# Shaping a nanobody against the copper chaperone PCu(A)C

We begin with a nanobody that lays its CDR3 loop across a largely hydrophobic patch of our target, the bacterial copper chaperone PCu(A)C. Every structure and binding outcome we discuss is computed rather than measured.

Here is the target: MKKFLLLALLSASTLFASNIEVKDAYVRATPPGLPNSAAFMTIENKTDKNIALVKATSDVSKVVELHTHSMTDGVMKMYQVPKIDIPANGETALKPGGFHVMLIGLHKPLKEKENVTITLDFSNGENKTITIPVKTVMDGMMKKDMKKSMKKGMSCGTGKCGSN

And the starting nanobody: QVQLQESGGGLVQAGGSLRLSCAASGNIRSTYFMGWYRQAPGKEREFVAGIYSSGSTNYADSVKGRFTISRDNAKNTVYLQMNSLKPEDTAVYYCAVYFLDPFTGVPTEGYWGQGTQVTVSS

The predicted pose of the binder on its target:
Amino acid sequence: MKKFLLLALLSASTLFASNIEVKDAYVRATPPGLPNSAAFMTIENKTDKNIALVKATSDVSKVVELHTHSMTDGVMKMYQVPKIDIPANGETALKPGGFHVMLIGLHKPLKEKENVTITLDFSNGENKTITIPVKTVMDGMMKKDMKKSMKKGMSCGTGKCGSN
Amino acid sequence: QVQLQESGGGLVQAGGSLRLSCAASGNIRSTYFMGWYRQAPGKEREFVAGIYSSGSTNYADSVKGRFTISRDNAKNTVYLQMNSLKPEDTAVYYCAVYFLDPFTGVPTEGYWGQGTQVTVSS
Repeated sequence: MKKFLLLALLSASTLFASNIEVKDAYVRATPPGLPNSAAFMTIENKTDKNIALVKATSDVSKVVELHTHSMTDGVMKMYQVPKIDIPANGETALKPGGFHVMLIGLHKPLKEKENVTITLDFSNGENKTITIPVKTVMDGMMKKDMKKSMKKGMSCGTGKCGSN
Repeated sequence: QVQLQESGGGLVQAGGSLRLSCAASGNIRSTYFMGWYRQAPGKEREFVAGIYSSGSTNYADSVKGRFTISRDNAKNTVYLQMNSLKPEDTAVYYCAVYFLDPFTGVPTEGYWGQGTQVTVSS
């Protein structure tokens, strides 16, 4: 009885519960006929090992790729990356202007109040299938993105990031 | 910040025509999708017609062959020519613009106009 309980606890602690958590995920709503959109999220790695997001898939588009942006000679360029690193006991934000999951060749427009299913494959062999909301960009920047841009934390580029 | 001003709505007999205009002002980016949506009483807002900065157009199935979208780049103005109007075309017509990332085509921000009423009588 006690020996089986210990095995069950070890089984629970070795867990089909994932050591990778996806937070704050969304996809941008699109006008009809727009061929592409993007997904954004924060990926937390609760393990002691560095991992990477190595692949994403979804049925909403023909192709799904991992992308980033760079500025070269005053020109913004987007390019595909083979992976997005998530450090041990850390997290990586996939956010506008940075790393993102690119949805290429949408089969139909992505509308606000709908959901998209995306499967993420990680370098440690785990995968996660997430259902994420479609959010509008109407009224300028998305309210969430606009709020983040106006926060004092966004202006922390001067090196001052208080707990306030 | 962008402002959109619709005009050209009104009352028209079935089979008639109207031309809507949408003038855009403010910080207009060069890569966009701009067009018309409509909302009838008790219904959700629906897409009608749109035009990309490239000149490519898109139409809802319900308006193909009857409505034509066009633009005047010098005036930052988009037009919707509505012919063979039907009572089911009765709605508030909204102009909208999506600004797009020029490399990916992903929407980055968008704006609505205030709307203009179109009423098609039997």

We number each chain sequentially, without an antibody scheme. In CDR3, T104, P107 and G110 use their backbones to hydrogen-bond to the target, while Y98, L100, F103 and V106 supply nonpolar contacts. Alongside them, F33 of CDR1, framework F47 and Y52 of CDR2 meet the target loop from P31 to L34.

## 1. Y98S/G110V

Our opening pair, Y98S/G110V, comes out far behind the start in the prediction. Binder Y98 rests against target P31, V137 and M138, and G110 pairs its backbone with target V137 and D139. The variant cannot be placed reliably. Serine probably leaves a gap, and valine may crowd the paired backbones.

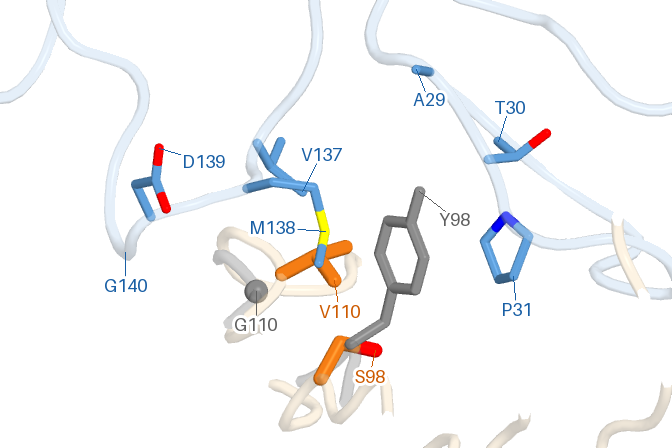
Y98S/G110V overlaid on the earlier pose near target P31, V137 and M138, with old side chains gray, new ones orange and target residues blue. In every panel, a dashed line is a polar contact in that particular model; the description keeps to bonds found in a majority of the models.

## 2. Y52N/Y111D

Y52N/Y111D is predicted to improve binding and becomes our incumbent, the best design so far. Binder Y52 hydrogen-bonds to the backbone of target G33 and L34, whereas N52 holds no lasting contact. In CDR3, Y111 lies against target D139, while D111 only grazes M138 through M141. Binder P107 also loses target L34. So the interface thins, and the contacts do not explain the gain.

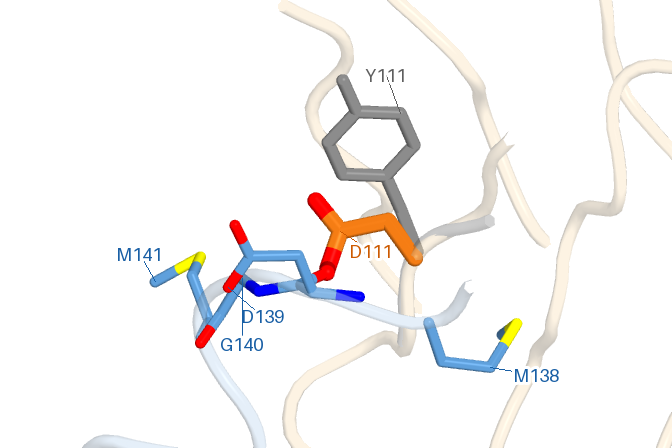
Y111D beside target M138 through M141, with the old binder overlaid on the new pose.

## 3. G110S/D111Y

With G110S/D111Y, the design scores far below the incumbent. Both positions face the target loop around D139, and the model now finds no dependable placement. Glycine allows close approaches and backbone angles that even serine may resist, although the returning tyrosine could share the blame.

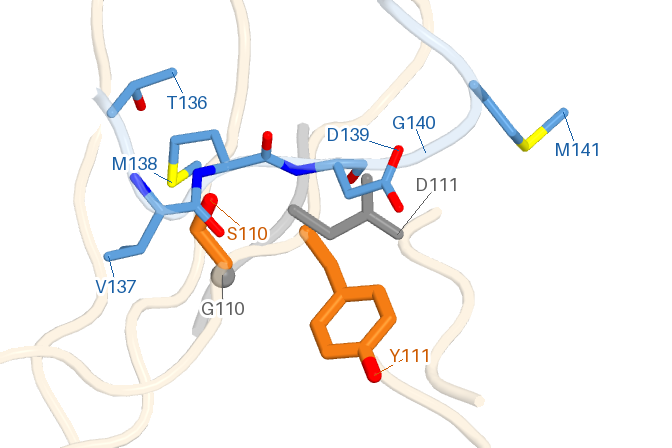
G110S/D111Y overlaid on the earlier pose beside target T136 through M141.

## 4. V106Q/T108Y

V106Q/T108Y is a much poorer predicted binder. Binder V106 nestles against target N36, S37, A38 and M102, while T108 brushes R28 and V137. The new contacts are uncertain. Glutamine may put a polar amide where a compact hydrophobe fits, or tyrosine may be too large.

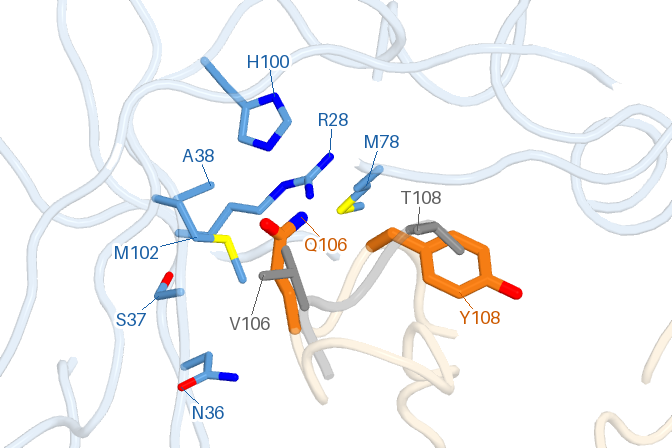
V106Q/T108Y with target R28, N36, S37, A38 and M102.

## 5. N58Y/D111Y

Next, N58Y/D111Y falls far behind in the prediction. In CDR2, position 58 trades contact with target P32 for G33. At 111, aspartate's light touch along target M138 through M141 shrinks to M138 alone. Aspartate may suit that loop better in this design, but such small shifts hardly explain so large a loss.

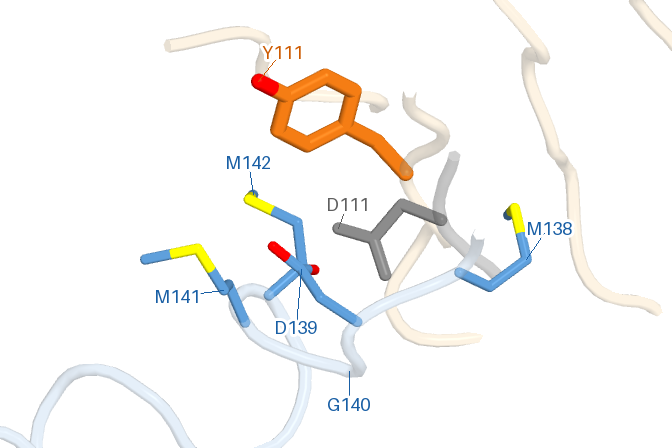
D111Y beside target M138 through M142.

## 6. F33L/D101N/P107M/D111N

F33L/D101N/P107M/D111N is predicted to impair binding severely. Binder F33 covers target P31 and L34, and P107 touches T30 while hydrogen-bonding to R28; both aspartates make only glancing contacts. No trustworthy pose emerges. Proline restricts the backbone, so losing it plausibly loosens CDR3, but we cannot separate the four effects.

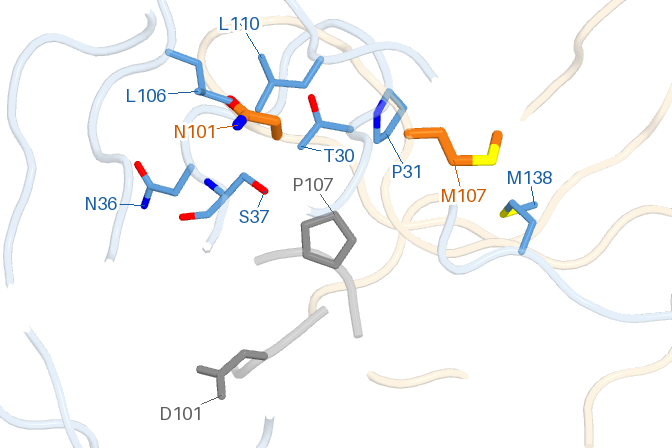
D101N and P107M overlaid on the earlier pose near target T30, P31, N36 and S37.

## 7. A96Y/Y98I/V106M/G110F

The set A96Y/Y98I/V106M/G110F scores far below the incumbent, with its placement unresolved. Binder A96, Y98 and G110 gather around target V137 and M138. Here one ring leaves an established contact and two arrive at small positions, which may cause crowding. Methionine may also overfill V106's site by target M102.

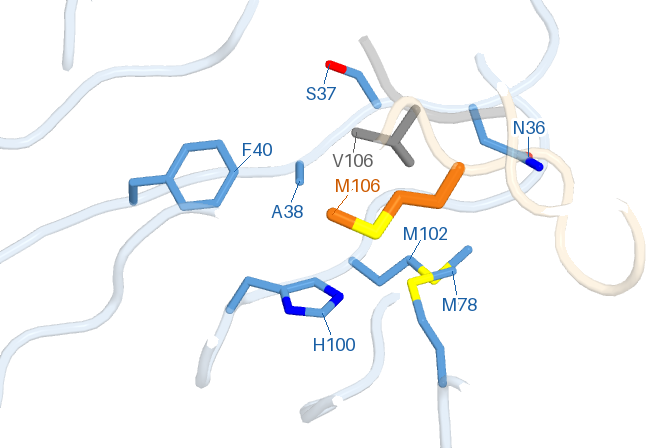
V106M with target N36, S37, A38, F40 and M102.

## 8. F103M/G110Y

The prediction puts F103M/G110Y far behind. Binder F103 leans on target V75 and M76, and G110 secures another part of CDR3 at target V137 and D139. We get no convincing pose. Flexible methionine may substitute poorly for a flat ring, and tyrosine could obstruct the backbone pairing.

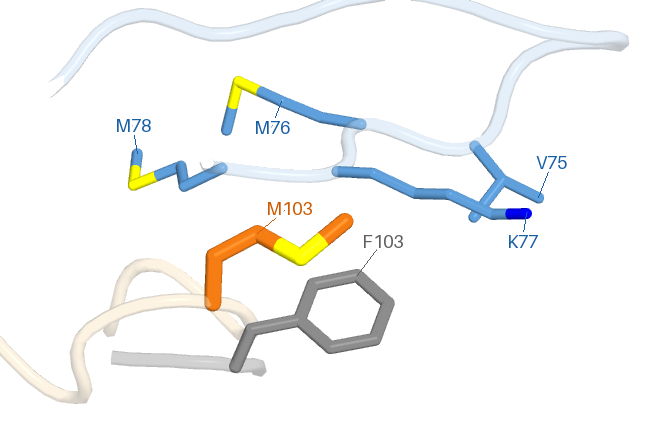
F103M overlaid on the earlier pose beside target V75 through M78.

## 9. F33V/V97R/T108F/E109D

F33V/V97R/T108F/E109D also gives a much poorer predicted binder, with no settled orientation. Binder V97, T108 and E109 only skim the target, around R28, V137 and M138, while F33 sits against P31 and L34. Valine may not reach that loop, and arginine at 97 could disturb the base of CDR3.

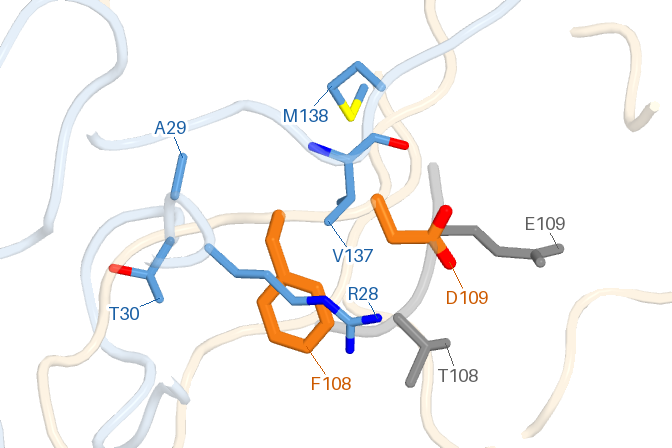
T108F and E109D overlaid on the earlier pose near target R28, V137 and M138.

## 10. F33L/V106W/P107D/G110A

Predicted binding drops sharply with F33L/V106W/P107D/G110A. The original residues engage the target at P31, M102, R28 and V137 respectively, so much of the interface changes at once, and the resulting pose is unreliable. Aspartate near target R28 might suggest a salt bridge, but the existing bond uses the binder's backbone, which proline probably helps position.

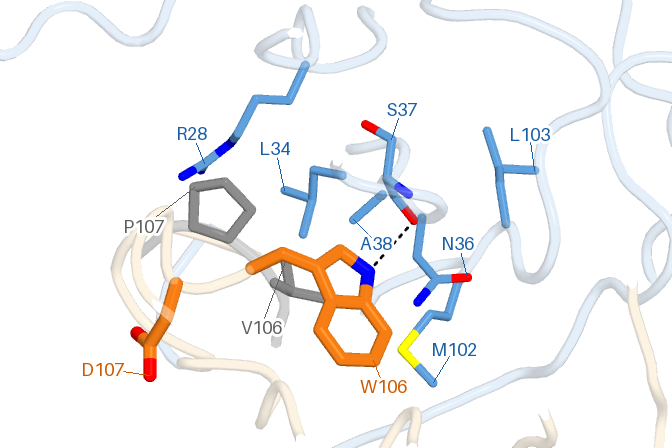
V106W and P107D with target R28, L34, N36 and M102.

## 11. L100M/G110S

L100M/G110S scores far below the incumbent. Binder L100 meets target L34, leucine against leucine, and methionine keeps that nonpolar character. Yet the model cannot place this variant with confidence. Suspicion falls on losing the glycine beside target V137, though this pair does not isolate it.

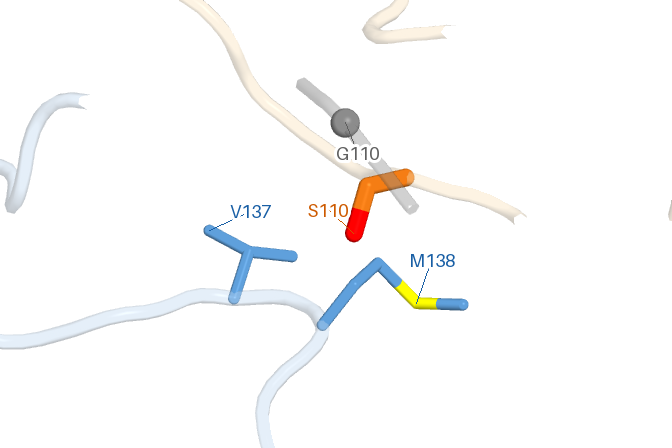
G110S beside target V137 and M138.

## 12. Y98T/T104I/T108R/G110L

Y98T/T104I/T108R/G110L is predicted to impair binding greatly, leaving the pose in doubt. Binder T104 hydrogen-bonds through its backbone to target N36 and tucks against M78 and M102, where isoleucine needs more room. Arginine at 108 may repel target R28, and the Y98 and G110 contacts with target V137 are at risk too.

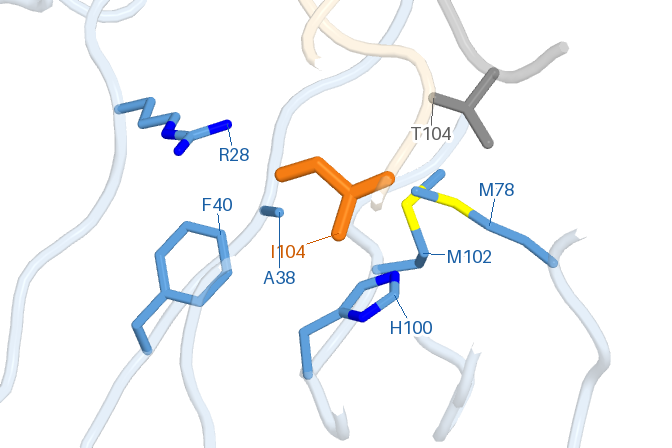
T104I overlaid on the earlier pose near target M78, H100 and M102.

## 13. A96R/V97T/Y98W/F103T

A96R/V97T/Y98W/F103T comes out far behind in the prediction. Binder residues 96 to 98 all border target M138, and no clear pose survives the change. Arginine brings charge toward a nonpolar side chain, tryptophan may outgrow the tyrosine's space, and threonine at 103 offers target V75 and M76 less surface.

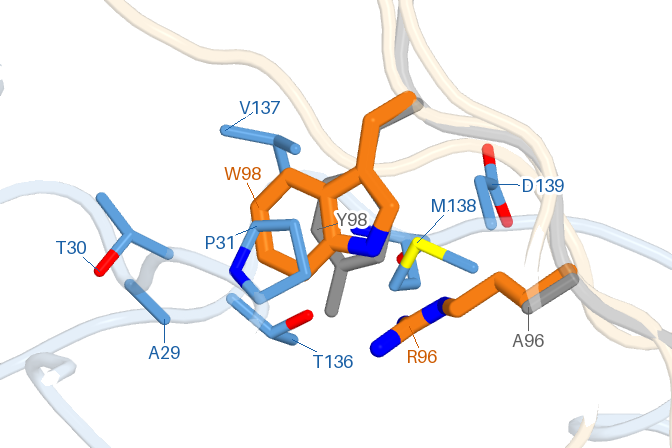
A96R and Y98W overlaid on the earlier pose near target P31, V137 and M138.

## 14. L100I/G110Y

From L100I/G110Y we get a far poorer predicted binder, again without a reliable placement. Isoleucine merely moves the branch in the side chain facing target L34. The likelier difficulty is a large ring where the binder's backbone meets target V137 and D139.

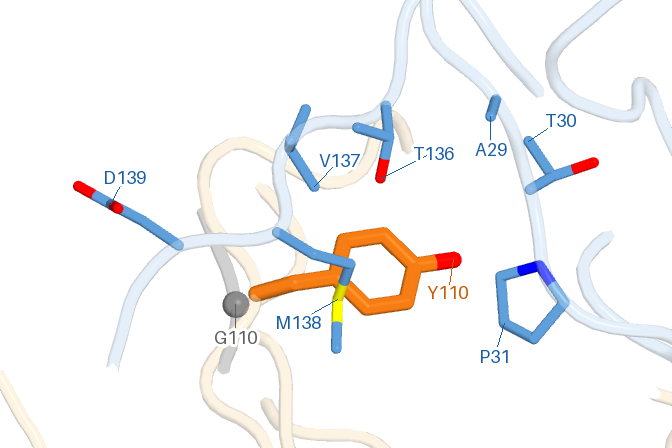
G110Y overlaid on the earlier pose near target V137, M138 and D139.

## 15. F33W/N58Y/G105S/T108I

F33W/N58Y/G105S/T108I scores above the incumbent, and we keep all four replacements. Binder W33 retains target P31 and L34 and adds a hydrogen bond to the P32 backbone; tryptophan has a ring NH that phenylalanine lacks. S105 settles against target P35, where glycine only brushes L34 and N36. Position 58 shifts from target P32 to G33, I108 still just grazes R28 and V137, and binder P107 regains L34.

A fuller grip on this target loop probably explains the gain, though no single replacement earns the credit. Notice that N58Y also appears in round 5, so its company matters.

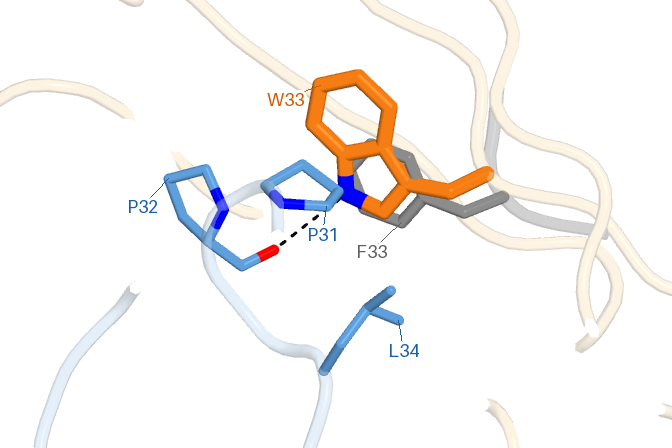
F33W with target P31, P32 and L34.

## What this target wants

Our overall best is the round 15 design, carrying F33W/Y52N/N58Y/G105S/T108I/Y111D. It comes out far ahead of the start in the prediction, with a confidently modelled interface.

Its sequence is: QVQLQESGGGLVQAGGSLRLSCAASGNIRSTYWMGWYRQAPGKEREFVAGINSSGSTYYADSVKGRFTISRDNAKNTVYLQMNSLKPEDTAVYYCAVYFLDPFTSVPIEGDWGQGTQVTVSS

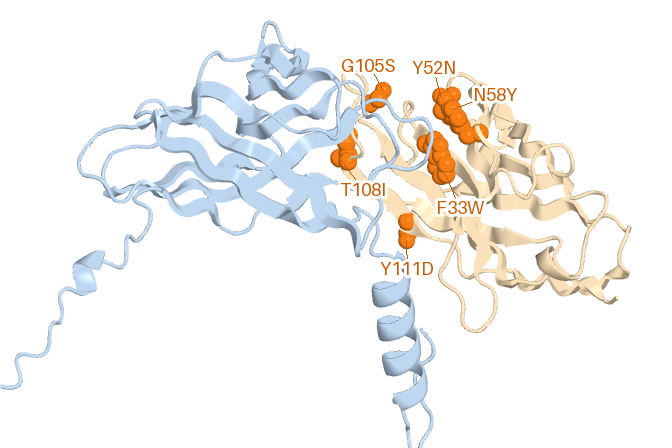
The final complex, with target pale blue, binder pale orange and side chains that differ from the start as orange spheres.

The predictions favor aromatic and nonpolar cover for the target loop from P31 to P35, supplied by binder W33, F47, Y58 and L100, with small S105 alongside. Binder Y98 bridges target P31 to V137 and M138, while framework W112 and Y94 meet target M138 and M141.

They also favor a CDR3 whose backbone can form hydrogen bonds: T104 to target N36, rigid P107 to R28, and G110 to V137. Compact V106 fits against target M102, and in this final model binder D111 hydrogen-bonds to the backbone of target G140.

What should we avoid? Every variant that replaces binder Y98, F103, V106, P107 or G110, shrinks F33 or gives up D111 is a far poorer predicted binder. Those replacements always come with others, so the blame remains an inference. The pattern favors preserving the CDR3 core and adding contacts around it.